# An antibody Fv against Arabidopsis PAP11

The binder covers a patch of helices, strands and loops on probable plastid-lipid-associated protein 11 (PAP11), a chloroplast protein of Arabidopsis thaliana. Charged, polar and hydrophobic side chains share this surface.

Target sequence: CSIFANPAQRAKRKLLELISEEDRGLRTQKDPKKRDEIVNAIESMTVIGRSSITTDDSLSATWRLLWTTEKEQLFIIEKAGLFGTTAGDVLQVIDVNKRILNNVITFPPDGVFFVRSDIDIASPQRVNFRFNSAVLRGKNWELPLPPFGKGWFENVYMDGEIRVAKDIRGDYLIVDRAPYNWTESFV

Starting Fv: VH: QVQLQESGPGLVKPSQTLSLTCTVSGYTFTSYYIHWVRQAPGQGLEWMGSINPDGGSTSYNQKFKDRLTISKDTSKNQVVLTMTNMDPVDTATYYCARDSGYGLFYYGMDVWGHGTLVTVSS VL: DIVMTQTPLSLPVTPGEPASISCRASQSVSSYLAWYQQKPGQAPRLLIYDASNRATGIPPRFSGSGYGTDFTLTINNIESEDAAYYFCQQYDNWPYTFGEGTKVEIK

Computed backbone of the complex, before any changes:
């Protein structure tokens, strides 16, 4: 029966529909009812993803933000216009074999806020991270910032298209695989 | 000036429900996570849980999950702790504390309320 | 739960001398450790985060060190107002947990 062939696809489609017009989470910050609907859909994905390994080589990718509850990312996205720019893609670039994770907020045409991290795999679904450095970069300049912070996230669901995570602070992240690779230029 | 103030009953009978309120001022309520920590008389500190007041996402110490609820009222700049089925061992000073963290970062609890003593006694 | 063990539980000190408080975690917490001071009748005050970073407004006589399971708070040049309880706190994993506390007293 085809119903048994698609339960994950139905749950995934519902989740993606719920987040599709929420401006990466900016609208749901102001709509607790919609946020709760999305969290409930994330719990369905968690059940589907239970017992899977989400920390293997397929975690290595450039991941692009679709939706989050993390207020620091949302603040930066929301307030970029006050500083004469707009936030472009928000990325999480992971290489499991090199044990690195880079958080990137792009500010087209040339700006980037970039946080370098070390990671280690703590369990089949949990990744620990420690921030090493942060950089705010423009066209012809770069400002290093002191590193701060560490934590963990659990990838509660991952497939060839999306990843759903929950972190140590109880915030959620939904990302897809970007159609490009982002790399930091050495200067 | 950043301030946190706990309020609620000082005496609760066993099996009753405790409700404590943490009122914040001096900063944007939704910008910082709030934690609840308790301290039994003459004892150490025990983390109970936290809330992200921007949207209300909570995290609980598993010890309390069946009887602890942390909620918020953004219009009043308040976080509310509700704990059911109180027992004399729950006698403690209850603090709310502001998390100085940013995103996935935690830098400790930088601002604390004065605490409120709750005695659970027949 | 990660158990945080502090030694000593009571530490008599003489003003002007250094003092050290040890905190041991039951498993590695990397550098995810904070120290708090609590004076009688008051709420805790954050001293140190990330094992070694002083919080804003904390005098340089307070310093923290350690990594993994073994951590130390050092108070150089003890002053009489440093008489208080001191607690370590790990934040590597939920639930966050605190040490039992060390009472620092002036002899």
């Amino acid at each position: 029966c085809s119903i048994f062939a698609n339960p994950a696809q139905r749950a995934k489609r519902k989740l993606l529909e719920l987040i599709s017009e929420e401006d990466r989470g900016l609208r749901t910050q102001k709509d607790p009812k919609k946020r709760d609907e999305i969290v409930n859909a994330i719990e369905s994905m968690t059940v589907i993803g239970r017992s899977s390994i989400t920390t293997d080589d397929s975690l290595s990718a450039t991941w692009r933000l679709l939706w989050t509850t993390e207020k620091e990312q949302l603040f930066i996205i929301e307030k970029a216009g006050l500083f004469g720019t707009t936030a472009g893609d928000v990325l999480q670039v992971i290489d499991v074999n090199k044990r690195i994770l880079n958080n990137v907020i792009t500010f087209p045409p040339d700006g980037v806020f970039f946080v370098r991290s070390d990671i280690d795999i703590a369990s089949p679904q949990r990744v620990n991270f420690r921030f090493n450095s942060a950089v705010l970069r423009g066209k012809n300049w770069e400002l290093p910032l002191p590193p701060f912070g560490k934590g963990w996230f659990e990838n509660v669901y991952m497939d060839g298209e999306i990843r759903v995570a929950k972190d140590i602070r109880g915030d959620y992240l939904i990302v897809d695989r970007a159609p490009y690779n982002w790399t930091e230029s050495f200067v | 000036q950043v301030q946190l103030q706990e309020s609620g009953p000082g005496l609760v009978k066993p099996s009753q429900t405790l409700s404590l309120t943490c009122t914040v001022s001096g900063y944007t309520f939704t910008s910082y996570y709030i934690h609840w920590v308790r301290q039994a008389p003459g004892q150490g500190l025990e983390w109970m849980g936290s809330i992200n007041p921007d949207g209300g996402s909570t995290s609980y110490n598993q010890k309390f999950k069946d009887r602890l609820t942390i909620s918020k009222d953004t219009s009043k700049n308040q976080v509310v702790l509700t704990m059911t089925n109180m027992d004399p061992v729950d006698t403690a000073t209850y603090y709310c504390a502001r998390d100085s963290g940013y995103g996935l970062f935690y830098y400790g609890m930088d601002v604390w309320g004065h605490g409120t003593l709750v005695t659970v006694s027949s | 739960d990660i158990v945080m063990t502090q030694t000593p539980l009571s530490l008599p000190v003489t003003p002007g001398e250094p003092a050290s408080i040890s905190c041991r975690a039951s498993q590695s917490v990397s550098s995810y450790l904070a120290w708090y001071q609590q004076k009688p009748g008051q709420a805790p005050r954050l001293l140190i985060y990330d094992a070694s970073n002083r919080a804003t407004g904390i005098p340089p006589r307070f310093s923290g060190s350690g990594y993994g399971t073994d951590f130390t708070l050092t108070i150089n040049n003890i002053e009489s107002e440093d008489a208080a309880y001191y607690f370590c706190q790990q934040y590597d994993n939920w639930p966050y947990t605190f040490g039992e506390g060390t009472k620092v007293e002036i002899k």

Nothing here is assayed: all structures and effects on binding are model predictions.

Binder residues carry H: (heavy chain) or L: (light chain), and target residues have no prefix. Numbering is sequential along each chain. Each mutant is built on, and compared with, the working design, the best so far. Initially this is the starting Fv, which has no reliable placement on PAP11.

## The heavy-chain loops and CDR-L1

Problem 1. What does H:p.Asp54Ser/H:p.Tyr102Trp/H:p.Gly103Asp do, moving an acid from CDR-H2 to CDR-H3 and enlarging a ring?

Solution. Predicted binding stays equally poor, and the starting Fv is retained. Neither structure is certain enough for contacts to explain this.

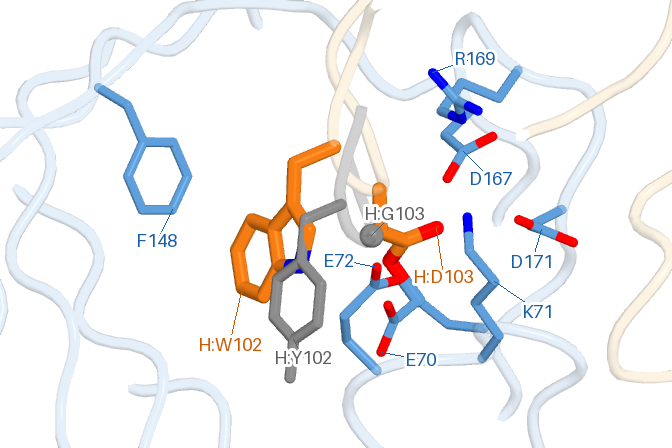
H:p.Tyr102Trp/H:p.Gly103Asp, with old side chains gray and new ones orange, near target residues Glu70, Glu72 and Arg169 in blue. Only one of the repeated predictions is pictured each time, with dashes for its possible hydrogen bonds; the text counts only contacts that most of the models share.

Problem 2. How does H:p.Asp54Ser/H:p.Gly103Arg/H:p.Leu104Phe fare, removing the same acid while giving CDR-H3 a base and a ring?

Solution. Binding is predicted to be just as poor, so nothing is kept. The Fv's placement remains unresolved.

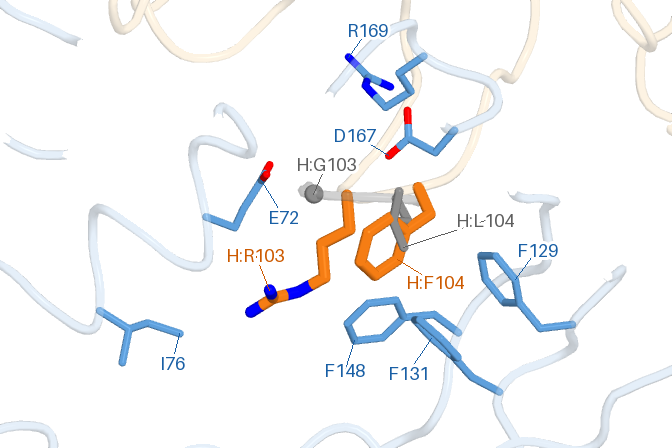
H:p.Gly103Arg/H:p.Leu104Phe with Glu72, Phe129, Phe131 and Arg169.

Problem 3. What follows from H:p.Asp54Ser/H:p.Gly103Asp/L:p.Ser30Asp/L:p.Ser31Asp, which trades the CDR-H2 acid for acids in CDR-H3 and CDR-L1?

Solution. This mutant is predicted to bind more tightly and becomes the working design. The added negative charge may suit basic target residues, but the pose is still too uncertain to tell.

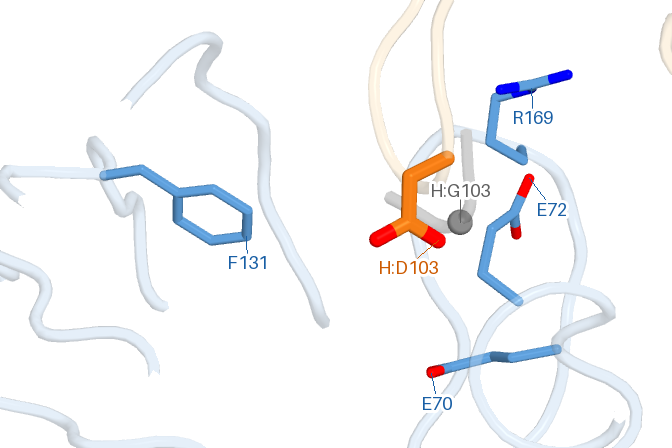
H:p.Gly103Asp with Glu70, Glu72, Phe131 and Arg169.

Problem 4. What if H:p.Asp103Lys/L:p.Asp30Ser/L:p.Asp31Ser reverses that CDR-H3 charge and restores the CDR-L1 serines?

Solution. The combination is predicted to impair binding and is dropped. Without dependable contacts, either the lysine or the missing acids could be responsible.

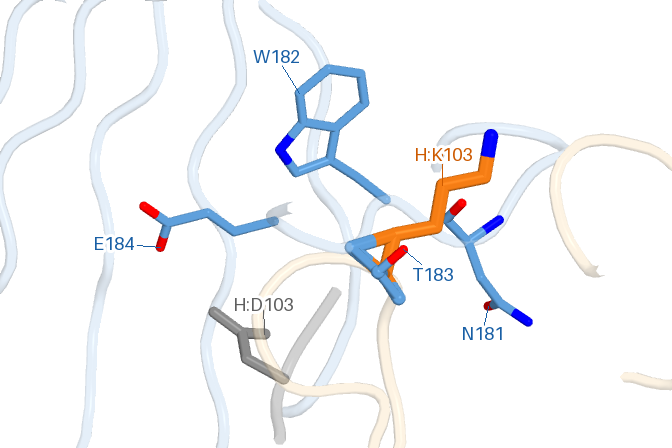
H:p.Asp103Lys near Trp182 and Glu184, with the old binder overlaid on the new pose.

Problem 5. How do those serines perform alongside a CDR-H2 aromatic, in H:p.Ser57Tyr/L:p.Asp30Ser/L:p.Asp31Ser?

Solution. The mutant is predicted to bind more weakly and is set aside. Its placement is uncertain, and the tyrosine's effect cannot be separated from that of the serines.

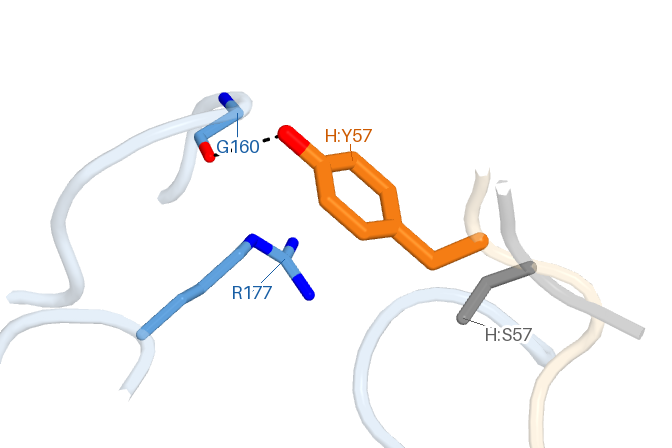
H:p.Ser57Tyr near Gly160 and Arg177, with the old binder overlaid on the new pose.

Problem 6. What comes of pairing the serines with a differently branched CDR-H3 side chain, in H:p.Leu104Ile/L:p.Asp30Ser/L:p.Asp31Ser?

Solution. Weaker binding is predicted, so the working design stands. Again, no trustworthy contacts offer an explanation.

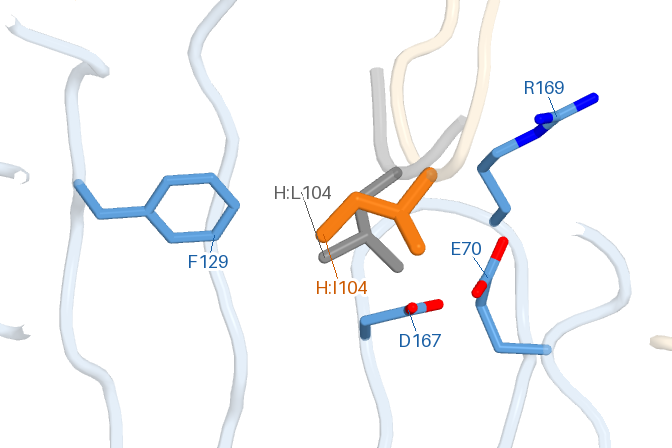
H:p.Leu104Ile with Glu70, Phe129, Asp167 and Arg169.

Problem 7. What about the serines plus a larger CDR-H3 ring, in H:p.Tyr107Trp/L:p.Asp30Ser/L:p.Asp31Ser?

Solution. This set is also predicted to impair binding and is discarded, its pose unresolved. Mutants 4 to 7 all lose the CDR-L1 aspartates, suggesting that at least one of those acids matters.

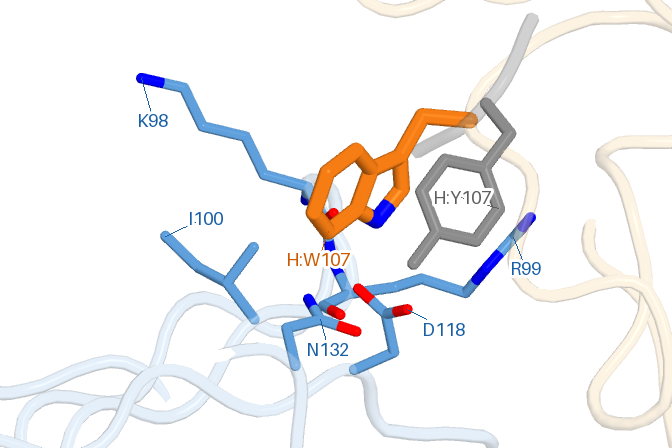
H:p.Tyr107Trp near Arg99, Ile100 and Asp118, with the old binder overlaid on the new pose.

## CDR-L3 and its heavy-chain neighbours

Problem 8. What is the effect of H:p.Ser59Asn/L:p.Asp92Asn, which puts amides in CDR-H2 and CDR-L3?

Solution. The pair is predicted to improve binding and is carried forward. The Fv now has a well-defined pose. H:Asn59 hydrogen-bonds to Lys166 and rests against Gly170, while L:Asn92 hydrogen-bonds to Arg126 through backbone and side chain. Amide oxygens suit such basic partners, although neither change is tested alone.

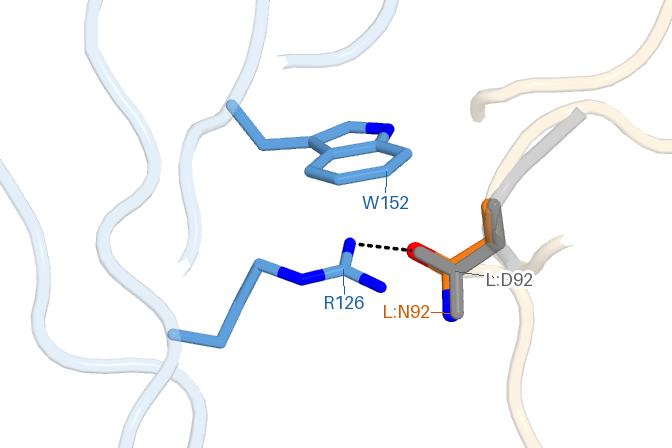
L:p.Asp92Asn with Arg126 and Trp152.

Problem 9. How does H:p.Phe105Trp/H:p.Tyr106Leu/L:p.Asn93Asp fare, resizing CDR-H3 side chains and acidifying CDR-L3?

Solution. It is predicted to bind more weakly and is not kept. H:Trp105 extends beyond Phe131 to Phe129, Phe148, Gly149 and Arg169. H:Leu106 retains Ile168 and adds Arg169, and L:Asp93 turns a faint Arg126 contact into a salt bridge.

Elsewhere, hydrogen bonds to Arg35 and the Arg169 backbone appear, but those from H:Ser31 to Lys71 and H:Asn52 to Thr69 vanish, as does H:Tyr33 packing against Asp171. The local gains may come at the expense of the heavy chain's overall fit.

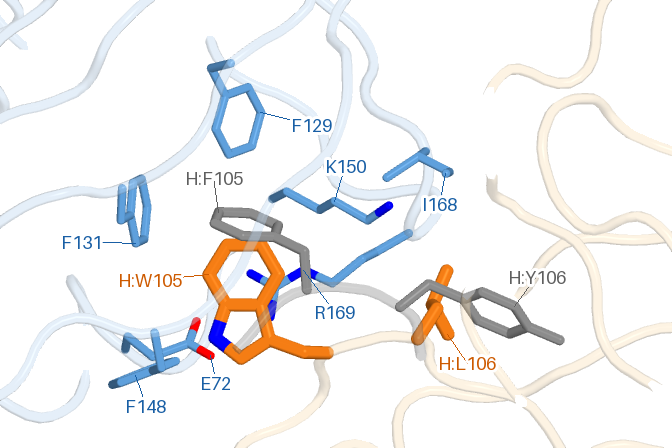
H:p.Phe105Trp/H:p.Tyr106Leu with Phe129, Phe131, Phe148, Ile168 and Arg169.

Problem 10. What happens when H:p.Ser57Tyr/H:p.Tyr102Asp/H:p.Asp103Tyr adds a CDR-H2 ring and swaps adjacent CDR-H3 residues?

Solution. The mutant is predicted to bind far more tightly and becomes the working design. Where serine meets only Thr69, H:Tyr57 also lies against Arg35, Val39 and Trp67, plausibly burying more nonpolar surface.

H:Tyr103 replaces an acid beside Glu72 and brushes that residue, Phe131 and Arg169. However, H:Asp102 brings its own negative charge near Glu72, and the salt bridge from L:Asp50 to Lys150 is lost. The gain belongs to the set and need not reflect a benefit from every change.

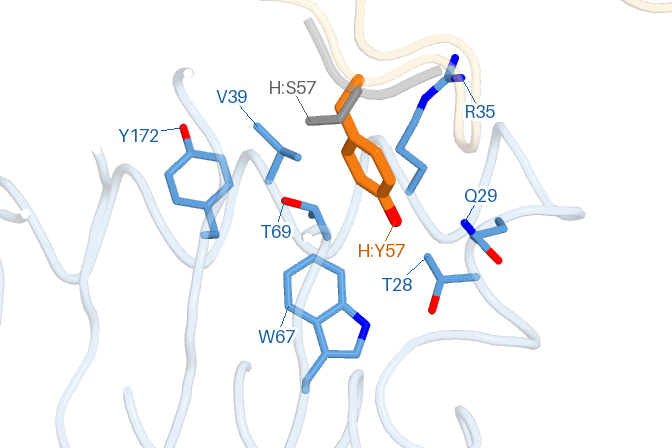
H:p.Ser57Tyr with Arg35, Val39, Trp67 and Thr69.

Problem 11. What does H:p.Asn59Ser/H:p.Tyr103Trp do, shortening a CDR-H2 side chain and enlarging a CDR-H3 ring?

Solution. Predicted binding is about the same, and the working design stays. H:Trp103 packs against Glu72, Ile76 and Phe148, and its backbone bonds to Glu72. H:Ser59 loses the Lys166 hydrogen bond, and L:Tyr32 loses its bond to Asn128, so gains and losses may cancel.

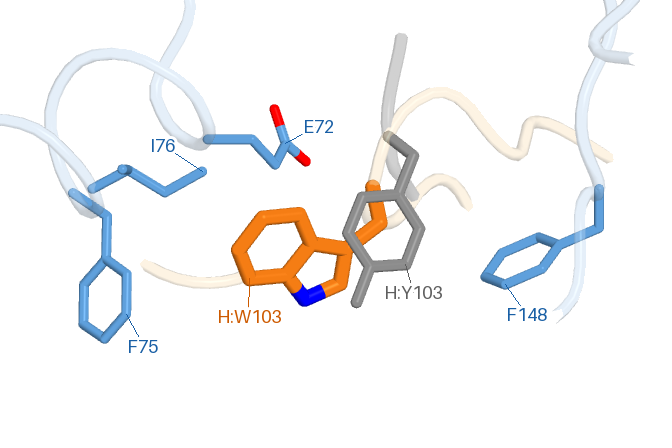
H:p.Tyr103Trp with Glu72, Phe75, Ile76 and Phe148.

## CDR-H1 and the loops around Ile168 and Arg169

Problem 12. How does H:p.Ser31Asp/H:p.Tyr32His/H:p.Ser50Trp perform, with a more polar CDR-H1 and a bulkier CDR-H2?

Solution. It is predicted to bind far more weakly and is dropped. Beforehand, the H:Ser31 backbone bonds to Lys71, H:Tyr32 grazes that lysine, and H:Ser50 has no lasting target contact. Afterwards, the Fv cannot be placed reliably. One possibility is that tryptophan is too large for the serine's space.

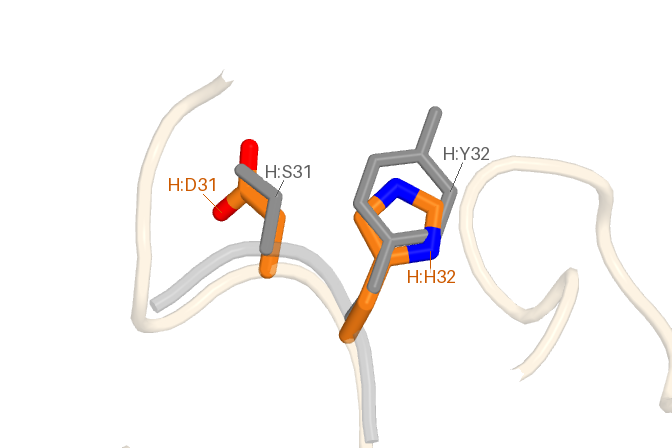
H:p.Ser31Asp/H:p.Tyr32His, with the old binder overlaid on the new pose and no target residue near enough to draw.

Problem 13. What results from H:p.Ser31Asp/H:p.Ser50Trp/H:p.Leu104Trp, combining the CDR-H1 acid with tryptophans in CDR-H2 and CDR-H3?

Solution. These changes are predicted to impair binding greatly, and none is kept. The defined pose is lost, including the fit of H:Leu104 against Glu70, Phe129 and Phe131. Either tryptophan could crowd the interface.

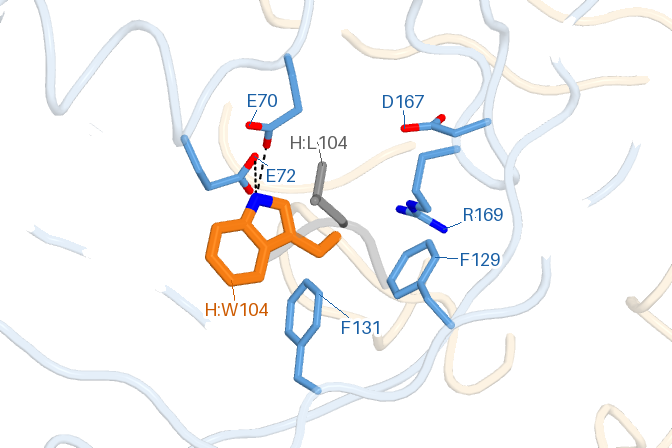
H:p.Leu104Trp with Glu70, Phe129, Phe131 and Arg169.

Problem 14. What if H:p.Thr30Asp/H:p.Tyr32His/H:p.Tyr103Trp joins a more polar CDR-H1 to a larger CDR-H3 ring?

Solution. Binding is predicted to be essentially unchanged, so the working design remains. Both CDR-H1 positions only skim Lys71, before and after. H:Trp103 packs against Glu72, Ile76 and Phe148, with backbone bonds to Glu72 and Arg169. The L:Asp50 salt bridge returns and H:Asp102 no longer sits close to Glu72, while H:Tyr33 stops packing against Asp171. These mostly favorable contacts do not explain the flat result.

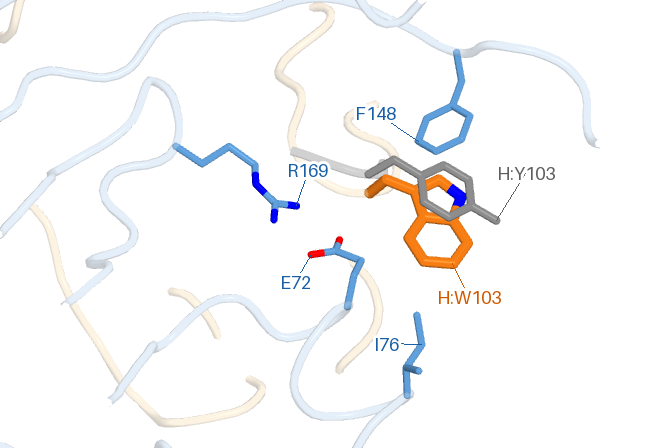
H:p.Tyr103Trp with Glu72, Ile76, Phe148 and Arg169.

Problem 15. How does H:p.Ser31Asp/H:p.Tyr32His/L:p.Tyr32Trp fare, with a more polar CDR-H1 and a larger CDR-L1 ring?

Solution. Tighter binding is predicted, making this the working design. The CDR-H1 contacts with Lys71 persist. L:Trp32 gives up the tyrosine's hydrogen bonds to Asn128 and the Gly151 backbone, keeps its packing against Gly151, Trp152 and Ile168, and adds Lys150. A broader ring may cover this surface better, although the heavy-chain changes could also contribute.

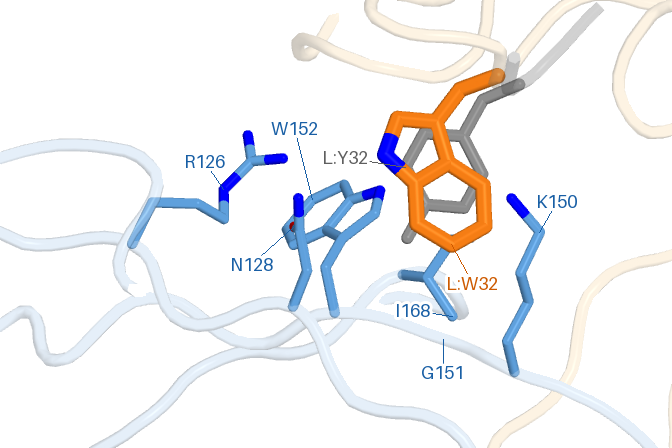
L:p.Tyr32Trp with Asn128, Lys150, Gly151, Trp152 and Ile168.

Problem 16. What follows from H:p.Thr30Asp/H:p.Ser50Met/H:p.Tyr103Trp, placing an acid in CDR-H1, a flexible side chain in CDR-H2 and an indole in CDR-H3?

Solution. Predicted binding hardly moves, and the mutant is not adopted. H:Asp30 stays marginal to Lys71, and H:Met50 just reaches Arg169. In the working design, H:Tyr103 now packs against Glu70, Glu72 and Phe131, with a backbone bond to Glu72. Tryptophan keeps the Glu72 contacts and trades the others for a backbone bond to Arg169. New contacts from H:Ser54 to Gln29 and L:Trp94 to Gly170 bring no evident net benefit.

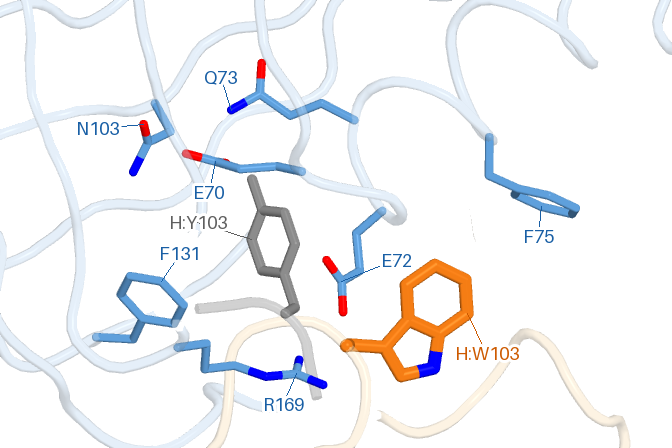
H:p.Tyr103Trp with Glu70, Glu72, Phe131 and Arg169.

Problem 17. What does H:p.Thr30Asp/H:p.Ser50Trp do, pairing that CDR-H1 acid with a CDR-H2 indole?

Solution. The mutant is predicted to bind far more weakly and is discarded. H:Asp30 still only grazes Lys71. H:Trp50 presses against Arg169 and Gly170, and salt bridges to Arg169 and Lys150 form elsewhere. However, H:Asp31 loses its backbone bond to Lys71, and H:Tyr33 exchanges its Lys71 packing and Asp171 hydrogen bond for a bond to the Arg169 backbone.

Since H:Asp30 is tolerated in mutants 14 and 16, the rigid tryptophan is the likelier cause, perhaps by levering CDR-H1 away.

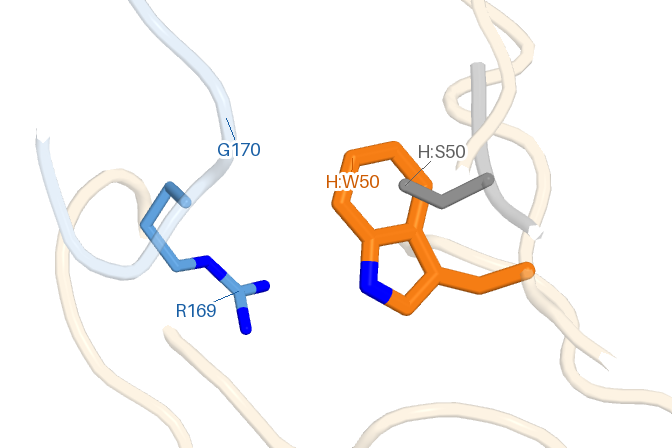
H:p.Ser50Trp with Arg169 and Gly170.

## The whole interface

Mutant 15 is the best overall. It has a confidently modelled interface and is predicted to bind far more tightly than the starting Fv.

Final sequence: VH: QVQLQESGPGLVKPSQTLSLTCTVSGYTFTDHYIHWVRQAPGQGLEWMGSINPSGGYTNYNQKFKDRLTISKDTSKNQVVLTMTNMDPVDTATYYCARDSGDYLFYYGMDVWGHGTLVTVSS VL: DIVMTQTPLSLPVTPGEPASISCRASQSVDDWLAWYQQKPGQAPRLLIYDASNRATGIPPRFSGSGYGTDFTLTINNIESEDAAYYFCQQYNNWPYTFGEGTKVEIK

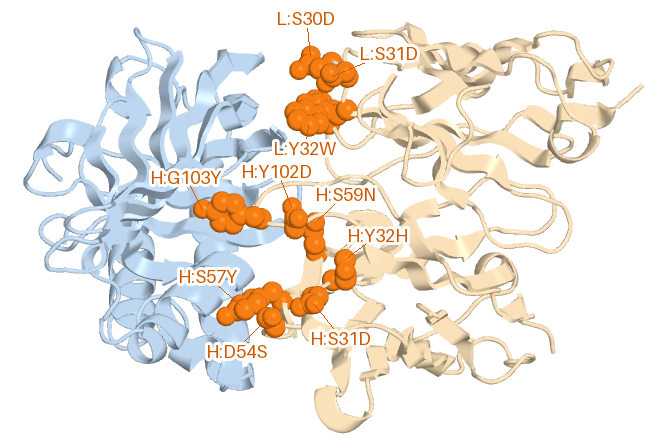
The final complex, with PAP11 pale blue, the binder pale orange and side chains that differ from the start as orange spheres.

The predictions favor aromatic and hydrophobic cover across this site: H:Tyr57 against Val39 and Trp67, H:Leu104 and H:Phe105 around Phe131, and L:Trp32 and L:Trp94 against Trp152 and Ile168. An aromatic also suits H:103, where tryptophan shows no advantage over tyrosine.

Around these patches they favor polar partners. In CDR-L1, L:Asp30 hydrogen-bonds to Asn128 and L:Asp31 forms a salt bridge with Lys150. The amides H:Asn59 and L:Asn92 meet Lys166 and Arg126, while H:Tyr33, H:Asn52 and the H:Asp31 backbone hold the region of Thr69, Lys71 and Asp171.

Because the changes come in groups, these preferences are inferences. The predictions argue against removing both CDR-L1 acids and against tryptophan at H:50, where serine or methionine is tolerated. More generally, they disfavor bulk that gains local contacts while loosening the hold around Lys71.